# Designing a minibinder for a Pasteurellaceae DUF4376 protein

The target is a DUF4376 domain-containing protein from the Pasteurellaceae, possibly a single domain of it.

Target sequence: MKYFFDKKSNAFLVEGIHTITTDAITVTAEFYEQAIEARASGAEIYVESGEVRISAPRPSPYHERVGRLWQLKDSGKQAQLLAQRVQVRKQINAKRDECVNGGVYVHQIDKWVDTDEKGQANLVQIKADFDLNGKEQEFSLICADNSVYQLNYESFKAVWNAVRELKTKMFENAYMHKILLEQNNNPLEYDWSLGWAKTYEETINE

Starting binder: SEEVREYARRMYERMKKGVEEGKAEEAYREIFDELVEKAVNNREYQKVFQKFLWGRSRGRIDKPDKVYREILRAVDS

Predicted complex (target, then binder):
Amino acid sequence: MKYFFDKKSNAFLVEGIHTITTDAITVTAEFYEQAIEARASGAEIYVESGEVRISAPRPSPYHERVGRLWQLKDSGKQAQLLAQRVQVRKQINAKRDECVNGGVYVHQIDKWVDTDEKGQANLVQIKADFDLNGKEQEFSLICADNSVYQLNYESFKAVWNAVRELKTKMFENAYMHKILLEQNNNPLEYDWSLGWAKTYEETINE
Amino acid sequence: SEEVREYARRMYERMKKGVEEGKAEEAYREIFDELVEKAVNNREYQKVFQKFLWGRSRGRIDKPDKVYREILRAVDS
């Protein structure tokens, strides 16, 4: 069975199945099979100096082939920039959430307090008890190191304020980095490492 | 750097004047726009910008000396 490549239609022609055009270039069955597999993986088939060739795979949807090489399309440069900004924004948001949920050191009680979802919900419940049943109460808090600290109203306020301050600072830091990222024409190289609070796990692991 | 420290000092004076003249919001916006441009590729100006933003969120725009002290501490570290 003979195989051909038609440059004009950019299609393979099989003798006995297709009409073979006058300009079609003969290829081996081995080349045909390689080319079909390569094209399925993003390569292009092209003719150079009378020979049928297989390009490297397309690096991204925003590239076009120029000769043997891939180049970003003019319209693709803007689209790639926007996509990279989205990618880095997601990384910044993930870091923000990691820090917010990663505990906070409360100087006034010399303890790390959990700030994950359950930790925050526990503090909200304690606040509600103070509001409903009076400020003379005390509560046992299990700290990040599993020690127990006896909270009164004043030490509870210190914990509450530390948690709120952590959240505000991390959201503000993320906001700053996203503003600066939006002005960056090379988003993947933007250094957003500044300003994140250490988590409890980071502190105990050195 | 001395450049960043001098900028921080001038920024403080501009905010202080803005507060005294009842134009603190206007002064804040002008400095905000400047810091965006300076901090894009400069880690020291990022430290300044971070404390500047934090000062706003804490309601300290009318107390620029507290923000300035935090900026100097951050730049000197």
């Amino acid at each position: 069975m003979k195989y051909f490549f038609d440059k004009k239609s950019n299609a393979f022609l099989v003798e006995g199945i297709h009409t073979i055009t006058t300009d079609a270039i003969t290829v081996t069955a081995e080349f045909y099979e390689q080319a079909i597999e390569a094209r399925a993986s993003g390569a292009e088939i092209y003719v150079e100096s009378g020979e049928v060739r297989i390009s490297a795979p397309r690096p991204s949807p925003y590239h076009e082939r120029v000769g043997r090489l891939w180049q970003l399309k003019d319209s693709g440069k803007q689209a790639q920039l926007l996509a990279q900004r989205v990618q880095v924004r997601k990384q910044i948001n993930a870091k923000r959430d990691e820090c917010v949920n990663g505990g906070v050191y409360v100087h006034q009680i010399d303890k790390w307090v959990d700030t994950d979802e359950k930790g925050q919900a526990n503090l909200v419940q304690i606040k509600a008890d103070f509001d409903l049943n009076g400020k003379e109460q005390e509560f046992s808090l299990i700290c990040a190191d599993n020690s127990v600290y006896q909270l009164n109203y004043e030490s509870f306020k210190a914990v509450w304020n530390a948690v709120r301050e952590l959240k505000t600072k991390m959201f503000e830091n993320a906001y700053m980095h996203k503003i600066l990222l939006e002005q960056n024409n090379n988003p993947l190289e933007y250094d957003w490492s500044l300003g994140w609070a250490k988590t409890y796990e980071e502190t105990i692991n050195e | 750097s001395e450049e960043v420290r001098e900028y921080a000092r001038r920024m403080y004076e501009r905010m202080k004047k803005g507060v005294e003249e009842g134009k603190a919001e206007e002064a804040y916006r002008e400095i905000f726009d400047e810091l965006v441009e300076k901090a894009v590729n400069n880690r020291e100006y990022q430290k300044v910008f971070q404390k500047f933003l934090w000062g706003r969120s804490r309601g300290r725009i009318d107390k620029p000396d507290k923000v300035y002290r935090e900026i100097l501490r951050a730049v000197d570290s």

The site is a helical stretch from E165 to Q183, with loop residues including D191, S193 and L194. M176, I179 and L180 form a hydrophobic patch, flanked by E165, K169 and E172 on one side and the loop on the other. The 77-residue binder faces it with helices 2 and 3. Below, residues numbered above 77 are the target's, and the rest are the binder's.

All structures and binding effects here are model predictions, not experimental findings. Each mutant is compared with the parent sequence, the best design up to that point.

## The central patch and its flanks

With Q to F at position 46, L to M at 53 and R to T at 58, is binding tightened or loosened?

Prediction: Greatly loosened, by the look of it, with no reliable bound structure. In the parent, Q46 rests on L180, L53 lies against Y175 and M176, and R58 forms a salt bridge with E165. Threonine cannot keep that bridge, though any of the substitutions could be responsible.

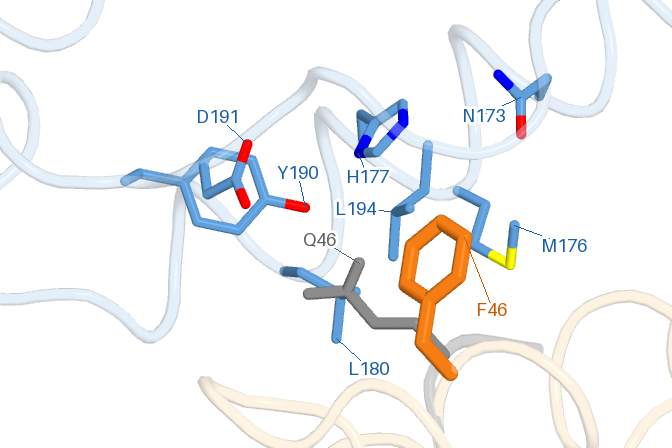
Q to F at position 46 near M176, L180 and L194, with the old side chain gray, the new one orange and target residues blue. Only one of the repeated predictions is pictured each time, with dashes for its possible hydrogen bonds; the text goes by what most predictions agree on, which may be fewer bonds.

Is the mutant with A to M at position 39 and L to E at 53 worse at binding than the parent sequence?

Prediction: Yes, far worse, and its placement is uncertain. Methionine may crowd the spot where A39 meets L180, while glutamate puts a negative charge near E172.

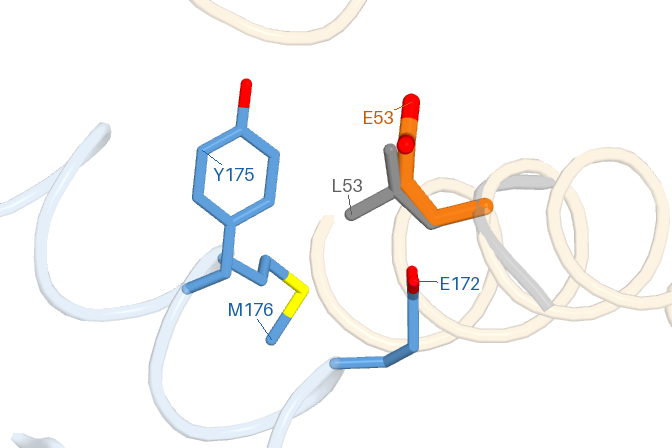
L to E at position 53, overlaid on the parent's pose beside E172, Y175 and M176.

What is the net effect on binding of F to Y at position 32, R to K at 43 and Q to L at 50?

Prediction: A net gain, making this the parent sequence. L50 gives up glutamine's hydrogen bond to N173 and lies against E172 and M176, plausibly a good match for methionine's nonpolar side chain. K43 keeps the salt bridge to D191 and hydrogen bond to S193 but leaves L194, and Y32 only grazes I179, where F32 sat. The credit cannot be divided among them.

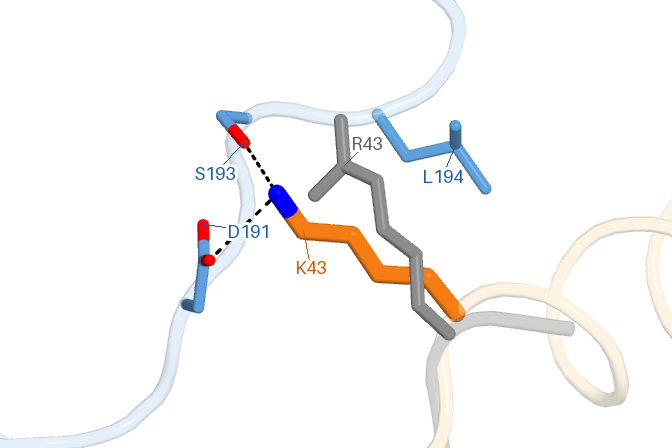
R to K at position 43, with D191, S193 and L194.

After Q to M at position 46, F to K at 49 and L to F at 50, how well does the binder bind?

Prediction: Probably less well, and in a different pose. F49 covers M176, I179 and L180 in the parent; F50 now takes that place, while K49 pairs with E172. M46 touches M176 but loses glutamine's contacts with L180 and L194. Putting a charge on the hydrophobic patch may drive the shift.

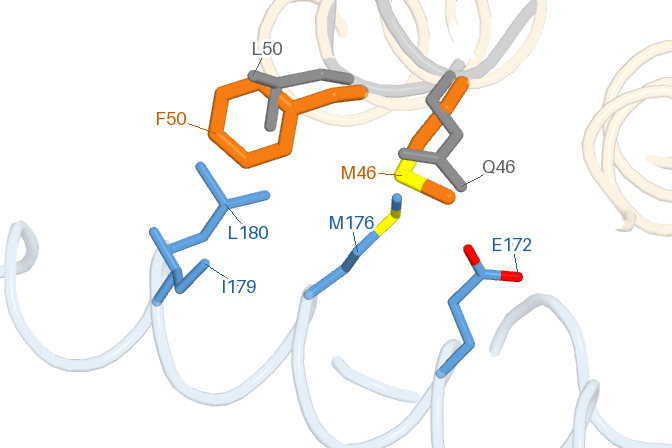
Q to M at position 46 and L to F at 50 near M176, I179 and L180, with the old binder overlaid on the new pose.

With F to V at position 49 and L to Q at 50, is binding tightened or loosened?

Prediction: Much looser, it seems, with no dependable pose. Both parent residues touch M176. Valine is short and glutamine polar, so together they probably cover it poorly.

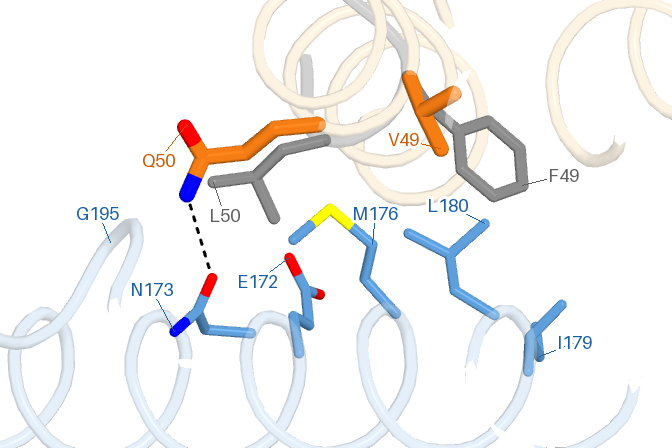
F to V at position 49 and L to Q at 50, near M176, I179 and L180.

Does the mutant with Q to M at position 46 and F to I at 49 bind worse than the parent sequence?

Prediction: Yes, much worse, and the model cannot place it with confidence. Both new residues are hydrophobic, so shape may matter: isoleucine branches close to the backbone and may fit M176 and L180 less well than F49.

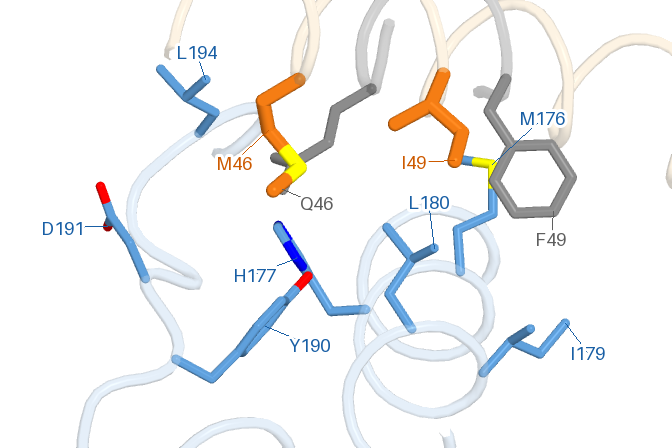
Q to M at position 46 and F to I at 49, near M176, I179 and L180.

## The charged ends of the site

What is the net effect of K to N at position 43, L to F at 53 and R to E at 58?

Prediction: A large loss in binding, with no trustworthy pose. Asparagine lacks the charge that pairs with D191, and E58 would likely repel E165. Any effect of a ring replacing L53, against M176 and I179, is masked.

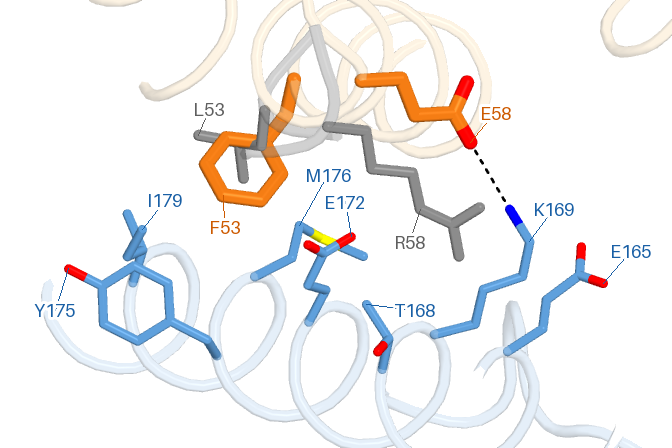
L to F at position 53 and R to E at 58, with E165, E172, M176 and I179.

After A to G at position 39, L to V at 53 and R to Q at 58, how well does the binder bind?

Prediction: Probably far less well, and no clear complex emerges. The substitutions trim side chains that touch L180 and M176 and remove the charge facing E165. Glycine may also weaken helix 2.

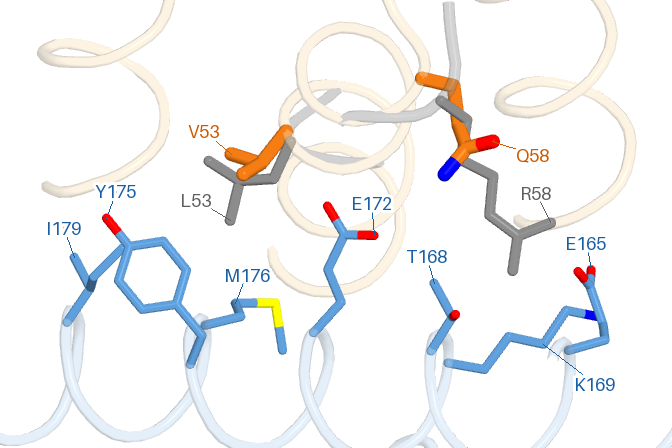
L to V at position 53 and R to Q at 58, overlaid on the parent's pose near E165, M176 and I179.

With K to Y at position 43, L to Y at 50 and R to T at 58, is binding tightened or loosened?

Prediction: Sharply loosened, apparently, leaving the pose unresolved. Neither new end residue can form a salt bridge with D191 or E165, and tyrosine may be too bulky for L50's place beside M176.

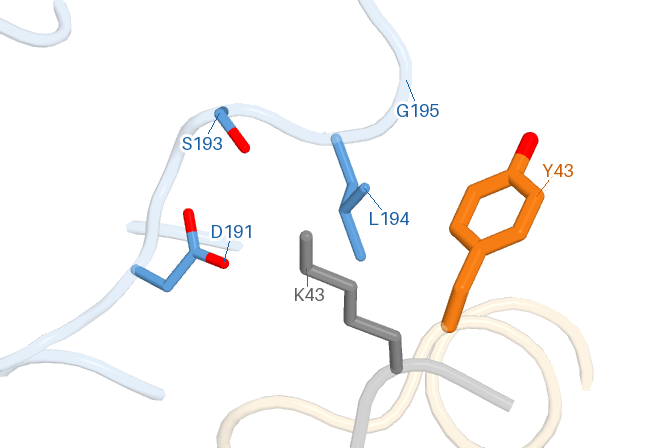
K to Y at position 43, with D191, S193 and L194.

Is the mutant with A to S at position 39, W to F at 54 and R to Q at 58 a worse binder than the parent sequence?

Prediction: Yes, by a wide margin, although it still docks. S39 stays on L180, and F54 meets T168 and K169, whereas W54 only brushes E172. Q58 makes no lasting contact, and F49 leaves I179. New contacts elsewhere with Y175, I179 and Q183 evidently do not compensate.

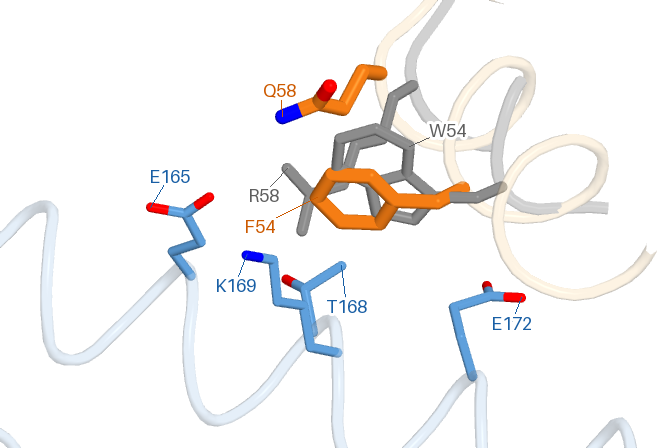
W to F at position 54 and R to Q at 58, with E165, T168, K169 and E172.

What is the net effect of Q to K at position 46 and R to G at 58?

Prediction: A heavy loss in binding, without a credible pose. Lysine brings a charge among M176, L180 and L194, while glycine leaves nothing to reach E165 and may loosen helix 3.

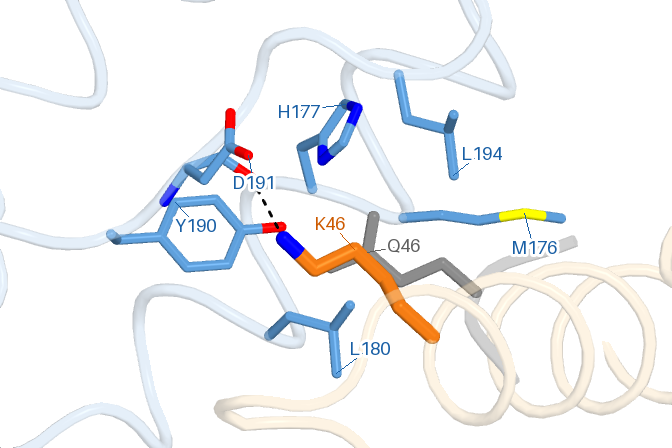
Q to K at position 46, with M176, L180 and L194.

After K to E at position 43 and R to Q at 58, how well does the binder bind?

Prediction: Probably much less well, with its position in doubt. The parent's salt bridges to D191 and E165 both become impossible, and E43 would face a like charge.

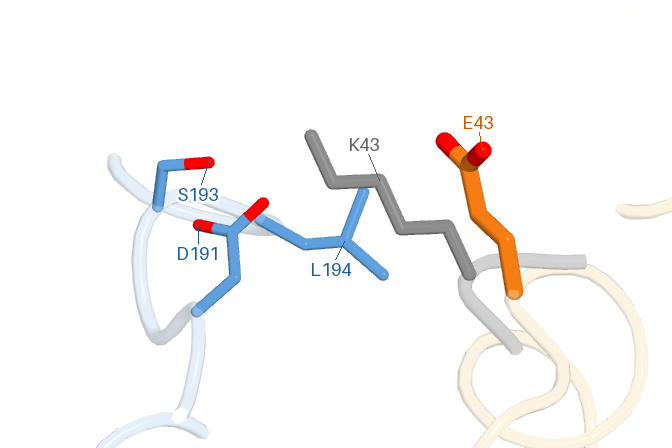
K to E at position 43, with D191, S193 and L194.

## Along helix 3

With Q to A at position 46 and F to M at 49, is binding tightened or loosened?

Prediction: Loosened considerably, it appears, and no firm pose is found. Alanine probably falls short of Q46's partners M176, L180 and L194, and flexible methionine may not fill the space F49 occupies.

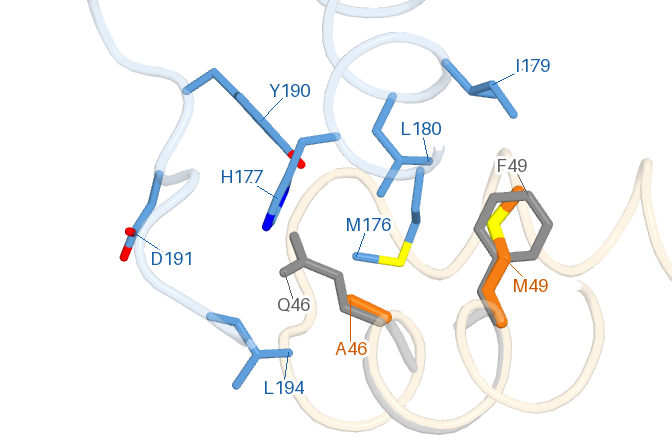
Q to A at position 46 and F to M at 49, overlaid on the parent's pose near M176, I179 and L180.

Is the mutant with F to L at position 49 and R to F at 58 worse at binding than the parent sequence?

Prediction: No, it is better, and it becomes the parent sequence. F58 trades the salt bridge for packing against E165, T168 and K169, whose side chains offer nonpolar carbon to a ring. L49 keeps M176 and L180, while V36 picks up I179 and W54 gains a hydrogen bond to the K169 backbone. Neither substitution is tested alone, but position 58 evidently need not be charged.

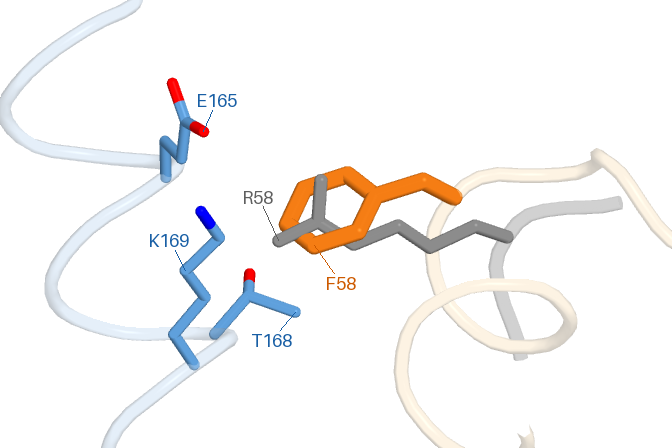
R to F at position 58, with E165, T168 and K169.

What is the net effect of K to R at position 43, L to Q at 50 and F to R at 58?

Prediction: A large loss in binding from restoring these starting residues. R43 reaches S193 and L194 but lacks the D191 salt bridge, and Q50 hydrogen-bonds to N173. R58 pairs with E172 instead of covering E165, T168 and K169, and W54 loses its hold on K169 and E172. That rearrangement may account for much of the drop.

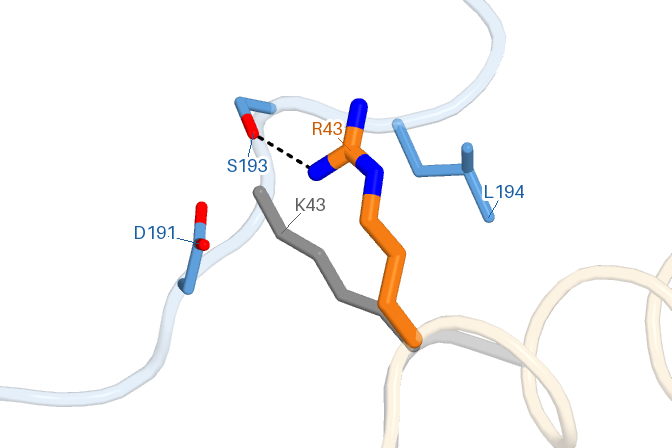
K to R at position 43, with D191, S193 and L194.

After K to Q at position 51 and L to Q at 53, how well does the binder bind?

Prediction: Probably better than before, so both substitutions join the parent sequence. Q53 exchanges leucine's contact with M176 for hydrogen bonds to the side chain and backbone of E172, and Y32 settles on I179. Unlike the glutamate tried earlier, glutamine can donate hydrogen bonds and carries no repelling charge. Position 51 has no stable target contact either way, so Q53 is the likelier cause, though it is not isolated.

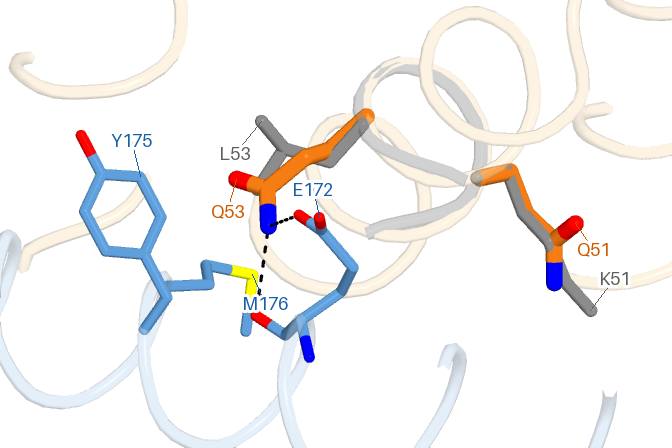
L to Q at position 53 and K to Q at 51, with E172, Y175 and M176.

With A to F at position 39, W to M at 54 and S to K at 57, is binding tightened or loosened?

Prediction: Greatly loosened, by all appearances, with no convincing pose. Methionine cannot reproduce W54's hydrogen bond to the K169 backbone. Lysine may be too long where S57 bonds to E172, and F39 may crowd L180.

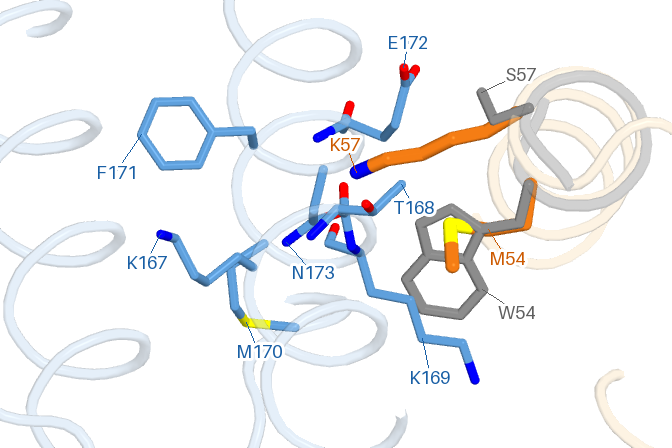
W to M at position 54 and S to K at 57, overlaid on the parent's pose near K169 and E172.

Does the mutant with Q to M at position 46, K to F at 47 and W to N at 54 bind worse than the parent sequence?

Prediction: Yes, far worse, and its docking is uncertain. Asparagine lacks the broad ring that W54 lays on K169 and E172. The other substitutions alter residues touching L180 and L194 and may contribute.

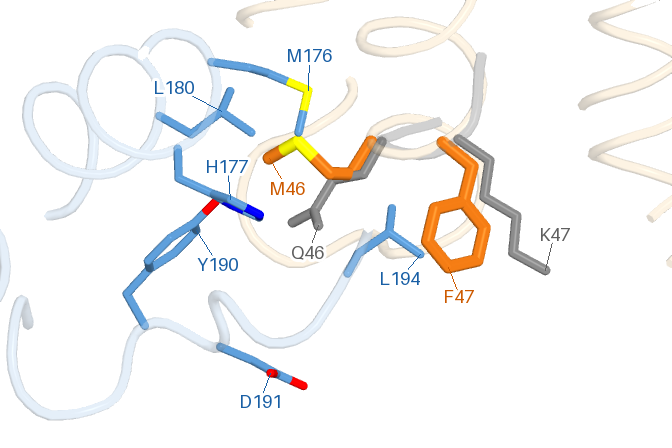
Q to M at position 46 and K to F at 47, overlaid on the parent's pose near L180 and L194.

## The whole interface

The best design carries Y32, K43, L49, L50, Q51, Q53 and F58. It is predicted to bind far better than the starting binder, with a confidently modelled interface.

Final sequence: SEEVREYARRMYERMKKGVEEGKAEEAYREIYDELVEKAVNNKEYQKVLLQFQWGRSFGRIDKPDKVYREILRAVDS

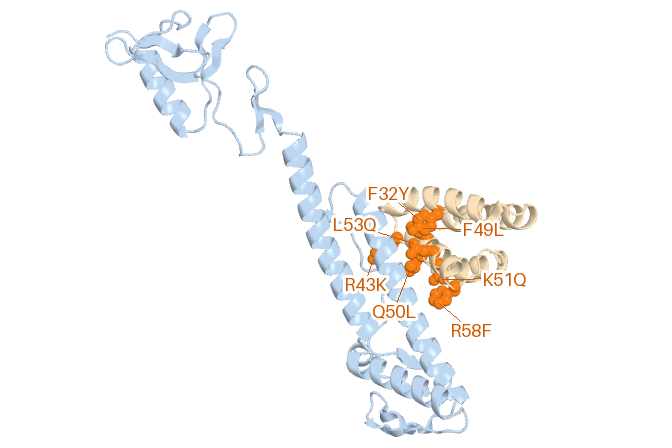
The final complex, with the target pale blue, the binder pale orange and side chains that differ from the start as orange spheres.

The predictions favor a hydrophobic center with polar partners on either side. L49 and L50 cover M176, with L49, Q46 and a small A39 meeting L180, while Y32 and V36 rest on I179 and V40 on Q183. At the loop, they favor lysine at 43 for D191 and S193, with K47 along L194. At the other end, they favor neutral hydrogen-bond donors at 53 and 57 for E172, tryptophan at 54 for K169, and an aromatic ring at 58 across E165, T168 and K169.

They disfavor acids facing D191, E165 or E172, charged or beta-branched residues at 49, short side chains at 58, and replacing A39, Q46 or W54. Every mutant combines substitutions, so these preferences are inferred from groups of changes.